The target is an H-type lectin domain-containing protein from Terfezia boudieri ATCC MYA-4762.

Target sequence: MSTGQEFSLSLKVDSGTWSTENVRDGHPVGKTEGRILFSQKFTSVPTVIVSLTSADVSKEFNFRLKVFASHVNLEGFTVHANSWADTKIHSCGVSWLAIGH

Starting minibinder: GISLSQAKEIAEIVVSHFASKGAKVVPKEDVKLSKKDKNRPMLFPVKPVENQVLSIEFDKEGNLYFSQYLYDEEEKLYILINEAVFS

The two are predicted to dock like this:
Amino acid sequence: MSTGQEFSLSLKVDSGTWSTENVRDGHPVGKTEGRILFSQKFTSVPTVIVSLTSADVSKEFNFRLKVFASHVNLEGFTVHANSWADTKIHSCGVSWLAIGH
Amino acid sequence: GISLSQAKEIAEIVVSHFASKGAKVVPKEDVKLSKKDKNRPMLFPVKPVENQVLSIEFDKEGNLYFSQYLYDEEEKLYILINEAVFS
Repeated sequence: MSTGQEFSLSLKVDSGTWSTENVRDGHPVGKTEGRILFSQKFTSVPTVIVSLTSADVSKEFNFRLKVFASHVNLEGFTVHANSWADTKIHSCGVSWLAIGH
Repeated sequence: GISLSQAKEIAEIVVSHFASKGAKVVPKEDVKLSKKDKNRPMLFPVKPVENQVLSIEFDKEGNLYFSQYLYDEEEKLYILINEAVFS
């Protein structure tokens, strides 16, 4: 006999896009962040993967850009798009994927 | 840890999602990391978002790793830009 109730947990997938233009204009700043809300209900904190999809950068300076997720909970996560030193990022776009239960 | 079947399902989801962005998949052992991180100067624009590369590894403890890199065609080295683990 199976030891418990029959159950099946399917993976839940949520995804979307985000842009620094959602939270600022095109004047470069070193740190940009936003909050992304999941459109599906997760029962445990999902794993989030983010990736660049576009970037509008000044040719005058070196390219330095990091995108990542933090503060992932059942509701959503914080997306970051950060540059450093003299880099000028007018805007960038991000694709994100959340996988969990 | 997750099962091999779950790992394959998750890997297909991740690859399908990022392949539409031009990501390529490489064996982990072929990745030669740059010792300079994302601070390293890059000549703009070479196609930074189109040079993204994905490495996938599933270990015997049931951990599924995804590593995302930007490939520097000039130096033939990889710059790690993201990691994710499913377990």

All structures and binding effects here are predictions rather than measurements, and they may be mistaken.

## Mutant 1

Q: What do F44->Y, N82->P and F86->Y do to the starting template?

A: They are computed to be unfavorable. In the template, F44 touches target V57, N82 hydrogen-bonds to the backbone of target V50, and F86 rests on target T47, I49 and I99. The mutant cannot be placed reliably, but proline cannot make that bond and may disrupt the binder's fourth strand.

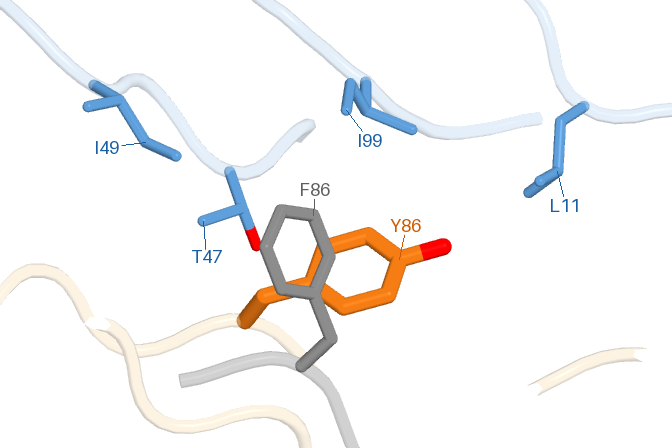
F86->Y overlaid on the template's pose near target T47, I49 and I99, with the old side chain gray, the new one orange and target residues blue. These views use one predicted model apiece and draw its polar contacts as dashes; the text counts only contacts that most of the models share.

## Mutant 2

Q: How about Q68->N with F86->N?

A: This mutant is expected to be a weaker binder, and its position is uncertain. Q68, on the third strand, only grazes target I49, V50 and S51. The likelier cost is at F86, where a small polar amide replaces a ring covering hydrophobic surface.

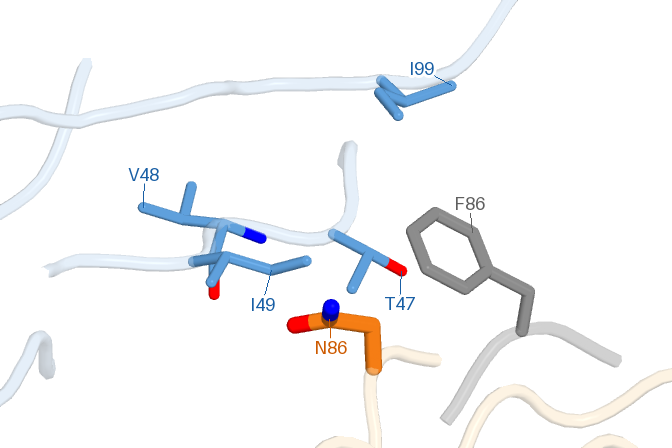
F86->N overlaid on the template's pose near target T47, I49 and I99.

## Mutant 3

Q: What happens with I13->L, K38->Y and F86->L?

A: The set is computed to be unfavorable. Helix residue I13 lies against target V13, L97 and I99, while loop residue K38 brushes target W84. Leucine may cover less surface than F86, though no dependable structure confirms this.

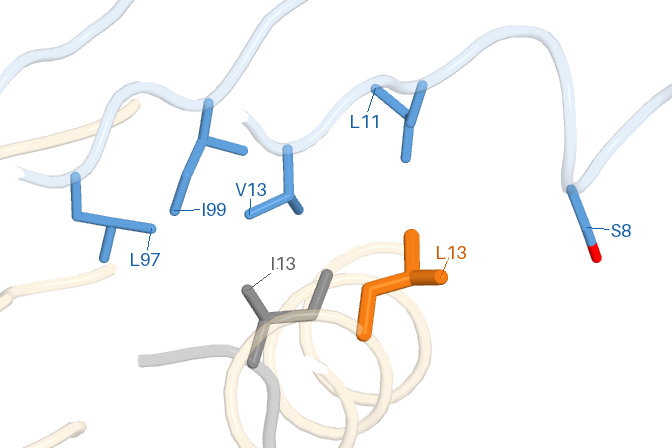
I13->L near target V13, L97 and I99.

## Mutant 4

Q: And F18->E, Q68->N and I81->L?

A: A weaker binder is expected, with no clear placement. I81 has no stable target contact, but helix residue F18 presses on target I49 and S51. Burying a charge beside that isoleucine would plausibly be costly.

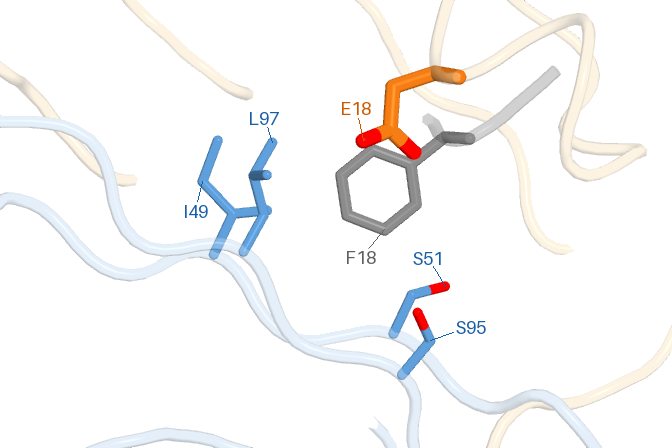
F18->E overlaid on the template's pose near target I49 and S51.

## Mutant 5

Q: What comes of I10->F, N39->I and Q68->Y?

A: Together they are computed to be unfavorable. Helix residue I10 nestles against target L11 and I99, and N39 skims target W84. The new rings might crowd the interface, but the model is too uncertain to tell.

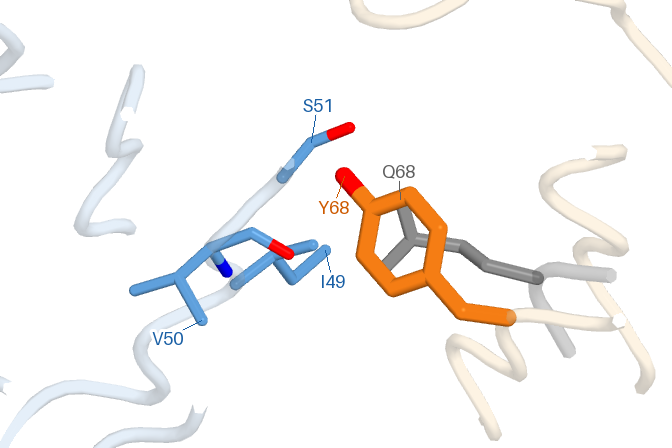
Q68->Y overlaid on the template's pose near target I49, V50 and S51.

## Mutant 6

Q: What about K38->L and N39->D in the loop?

A: The pair is computed to be roughly neutral, although the mutant's placement is unreliable. Both original residues only brush target W84, so there may be little to lose. The template stays.

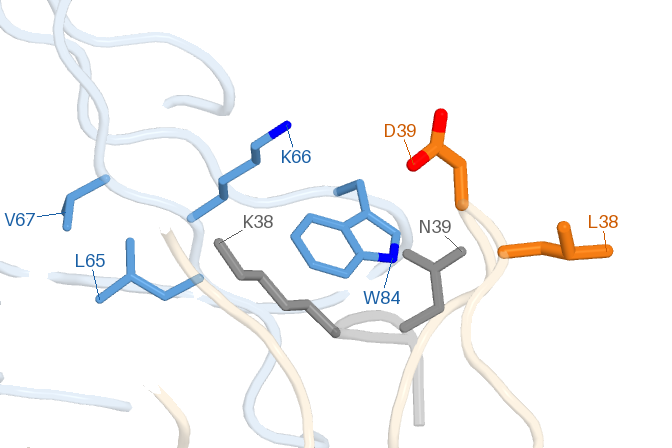
K38->L and N39->D overlaid on the template's pose near target K66 and W84.

## Mutant 7

Q: How do N39->V and F44->L fare?

A: Binding is expected to be about the same, so the template is kept. Position 39 trades a glancing contact with target W84 for others with N62 and F63. On the first strand, position 44 moves from target V57 to F63, which binder P48 stops touching. These exchanges may cancel.

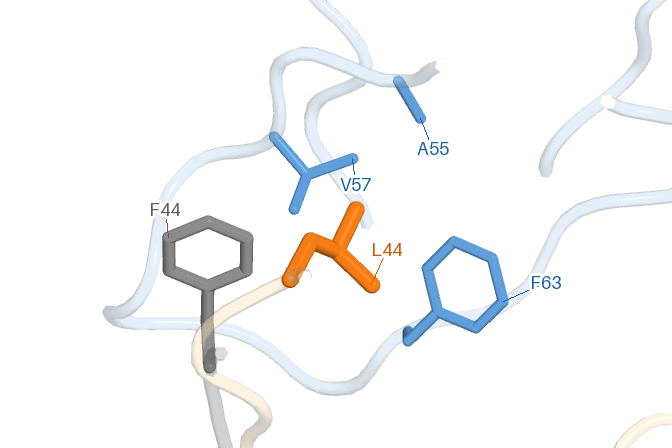
F44->L near target V57 and F63, with the old binder overlaid on the new pose.

## Mutant 8

Q: What is the effect of N82->L and A84->R?

A: It is computed to be unfavorable, and no trustworthy arrangement emerges. Leucine's side chain cannot reproduce N82's hydrogen bond to target V50. Arginine brings length and charge where little A84 meets target I49, a probable mismatch.

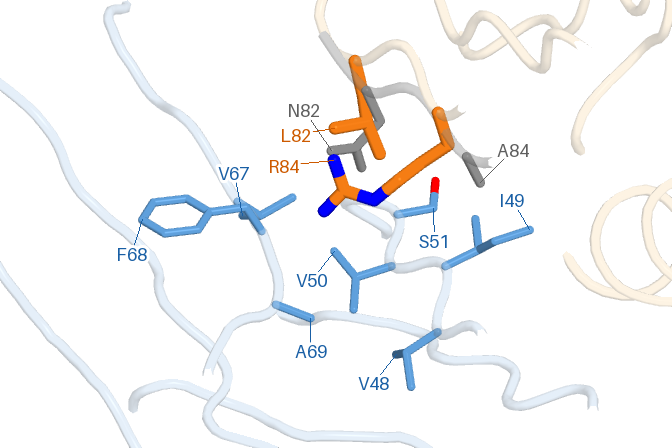
A84->R and N82->L near target I49 and V50.

## Mutant 9

Q: Where do V49->S, N82->K and F86->I lead?

A: To a mutant expected to be a weaker binder. Binder loop residue V49 sits on target L52 and T53, and serine offers less hydrophobic surface. The bonding amide at 82 and ring at 86 also go. With the pose unresolved, any of these could matter.

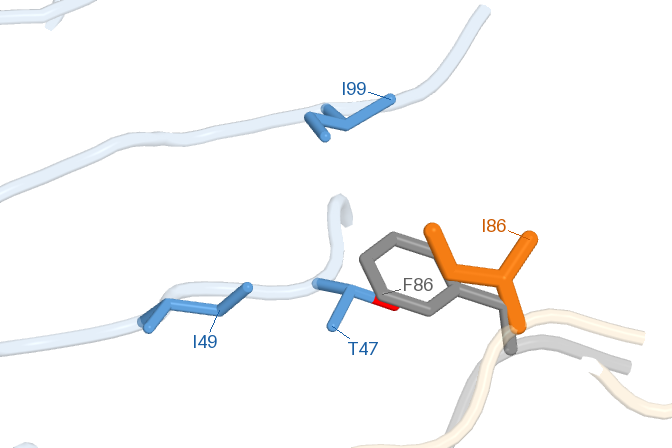
F86->I near target T47, I49 and I99.

## Mutant 10

Q: What do P41->R and A84->L bring?

A: They are computed to be unfavorable, and the fit is uncertain. In the template, P41 touches target N62. Leucine, like arginine earlier, is much larger than A84, hinting at limited room beside target I49.

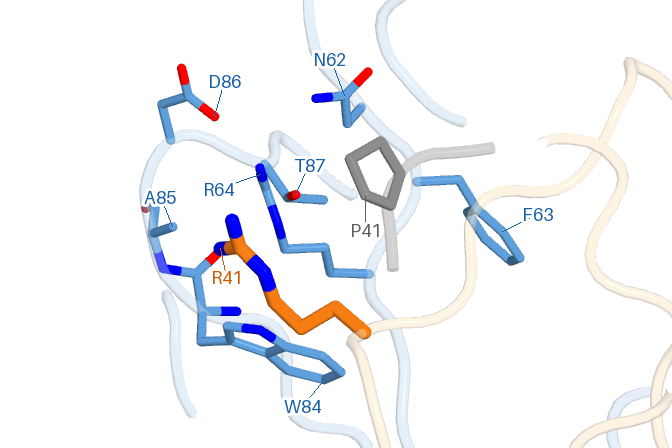
P41->R overlaid on the template's pose near target N62, F63 and R64.

## Mutant 11

Q: What about K36->I with A84->T?

A: This mutant is expected to be a stronger binder and becomes the template. Loop position 36 makes no stable target contact either way. T84 keeps alanine's contact with target I49, and threonine is compact and suits strands, which may help. Binder Q68 gains a hydrogen bond to the backbone of target V50, while binder P48 leaves target F63.

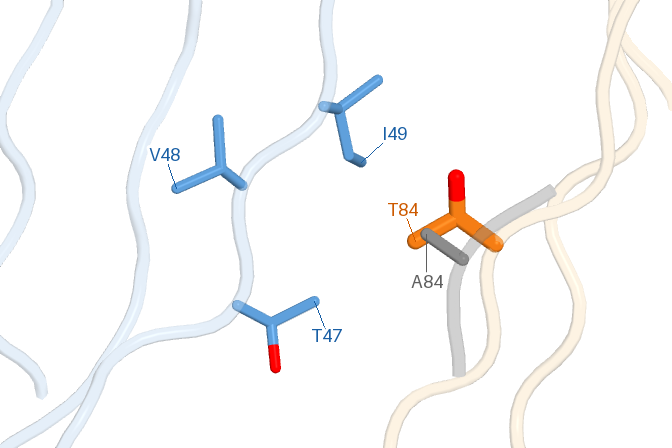
A84->T near target T47, V48 and I49.

## Mutant 12

Q: How does this template take I10->F, R40->F and F44->L?

A: The combination is computed to be unfavorable, without a credible pose. R40 has no lasting target contact, and F44 now leans on target F63. F44->L was tolerated earlier, whereas I10->F appears in a second weaker mutant, suggesting a ring fits poorly against target L11 and I99.

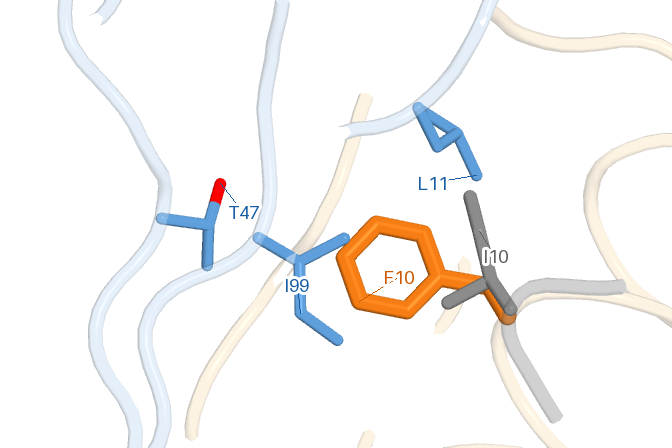
I10->F near target L11, T47 and I99.

## Mutant 13

Q: What follows from L43->F and F86->Q?

A: A weaker binder is expected. Position 43 loses its faint touch on target F63. Q86 hydrogen-bonds to the backbone of target V48 but gives up the ring's contacts with T47, I49 and I99. Binder F66 now reaches target I49, yet these gains apparently do not repay the lost packing.

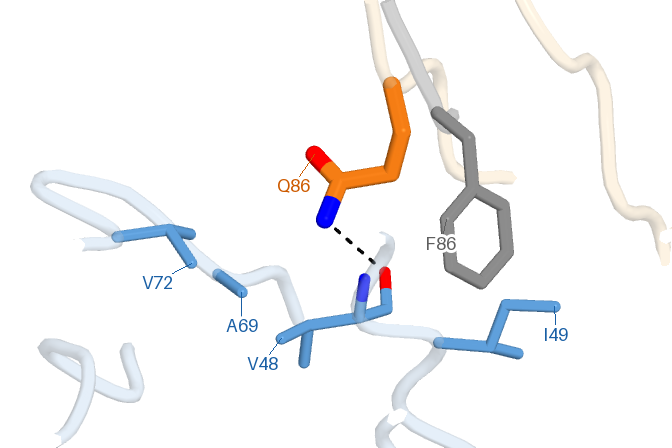
F86->Q near target V48 and I49, with the old binder overlaid on the new pose.

## Mutant 14

Q: And I13->R with F86->Y?

A: These are computed to be unfavorable, and the mutant's position is unclear. Arginine puts a charge where I13 meets hydrophobic target V13, L97 and I99. Tyrosine adds a hydroxyl near target I49 and I99. Either polar group could be hard to bury.

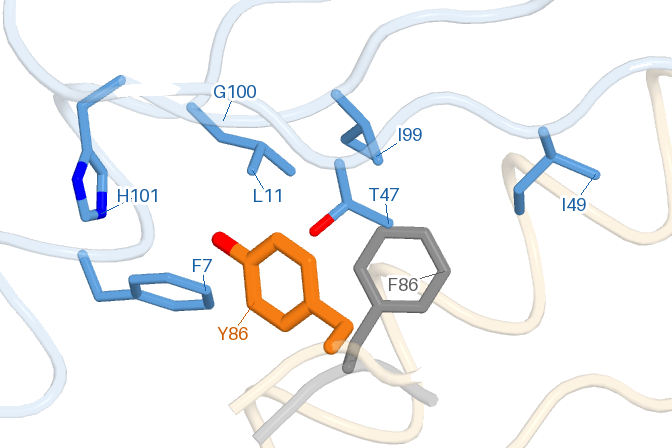
F86->Y near target L11, T47, I49 and I99.

## Mutant 15

Q: What do S34->E, P41->E and I81->T do?

A: The result is expected to be a much stronger binder and becomes the template. Positions 34 and 41 have no stable target contact before or after. Unlike I81, T81 lies against target K66 and forms a backbone hydrogen bond with it.

The binder also shifts. H17 now touches target W96 and bonds to its backbone, and F18 reaches target S95. Binder E9 leaves target L11, and binder I13 leaves target V13 and L97. The new seating may explain the gain, but no single mutation can be credited.

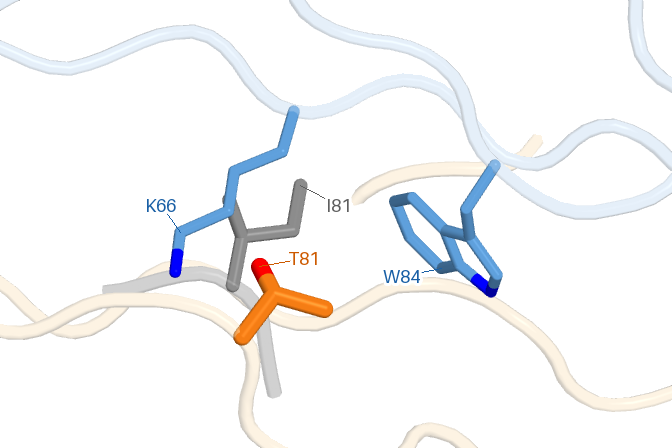
I81->T near target K66 and W84, with the old binder overlaid on the new pose.

## Mutant 16

Q: How do Q6->N and V14->I in the helix turn out?

A: They are computed to be unfavorable. Position 6 still touches target F7, and I14 adds target I49 and I99 to valine's contact with L97. However, binder Q52 loses a hydrogen bond to the backbone of target L65. The extra bulk may nudge the binder out of place.

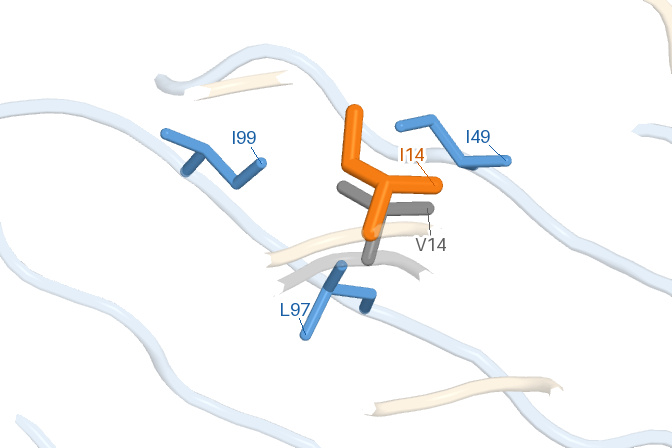
V14->I near target I49, L97 and I99.

## Mutant 17

Q: What happens with I13->L and V46->L?

A: The pair is computed to be favorable and is carried forward. L13 grazes target V13 and I99, where I13 no longer had a stable contact. Position 46 has none either way, and binder K21 leaves target T17. These small changes do not clearly explain the gain.

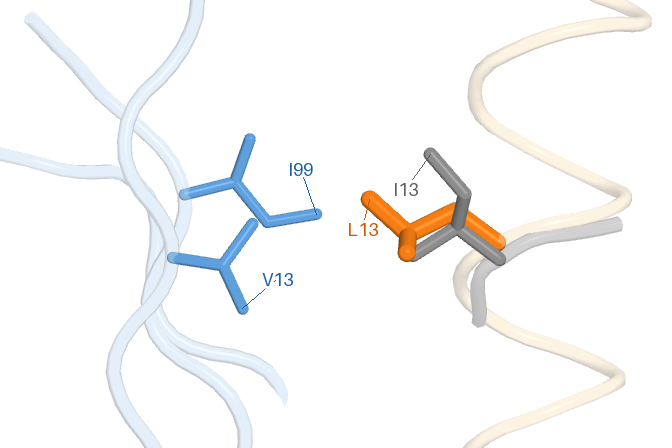
I13->L near target V13 and I99.

## What the target wants

The best design is mutant 17, expected to be a much stronger binder than the start, with a confidently modelled interface. It carries I13->L, S34->E, K36->I, P41->E, V46->L, I81->T and A84->T.

Final sequence: GISLSQAKEIAELVVSHFASKGAKVVPKEDVKLEKIDKNREMLFPLKPVENQVLSIEFDKEGNLYFSQYLYDEEEKLYILTNETVFS

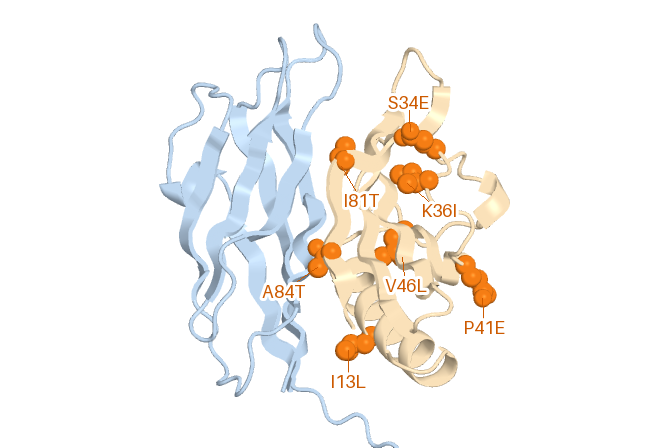
The final complex, with the target pale blue, the binder pale orange and mutated side chains as orange spheres.

The predictions favor hydrophobic cover for target L11, I49 and L97, supplied by binder I10, V14, F18, F66 and F86. Binder V49 and Q52 rest on target L52, and binder L70 on target F63, R64 and W84. Polar side chains anchor the target's backbone, with binder H17 bonding to W96 and binder Q68 to V50 and V67. Compact threonines suit binder position 81, against target K66, and position 84.

Mutations always came in groups, so the cautions are inferences. The predictions favor keeping F86 and N82, since every mutant replacing either is expected to be weaker. They also argue against charge at binder positions 13 and 18, and against added bulk at 10, 14 and 84.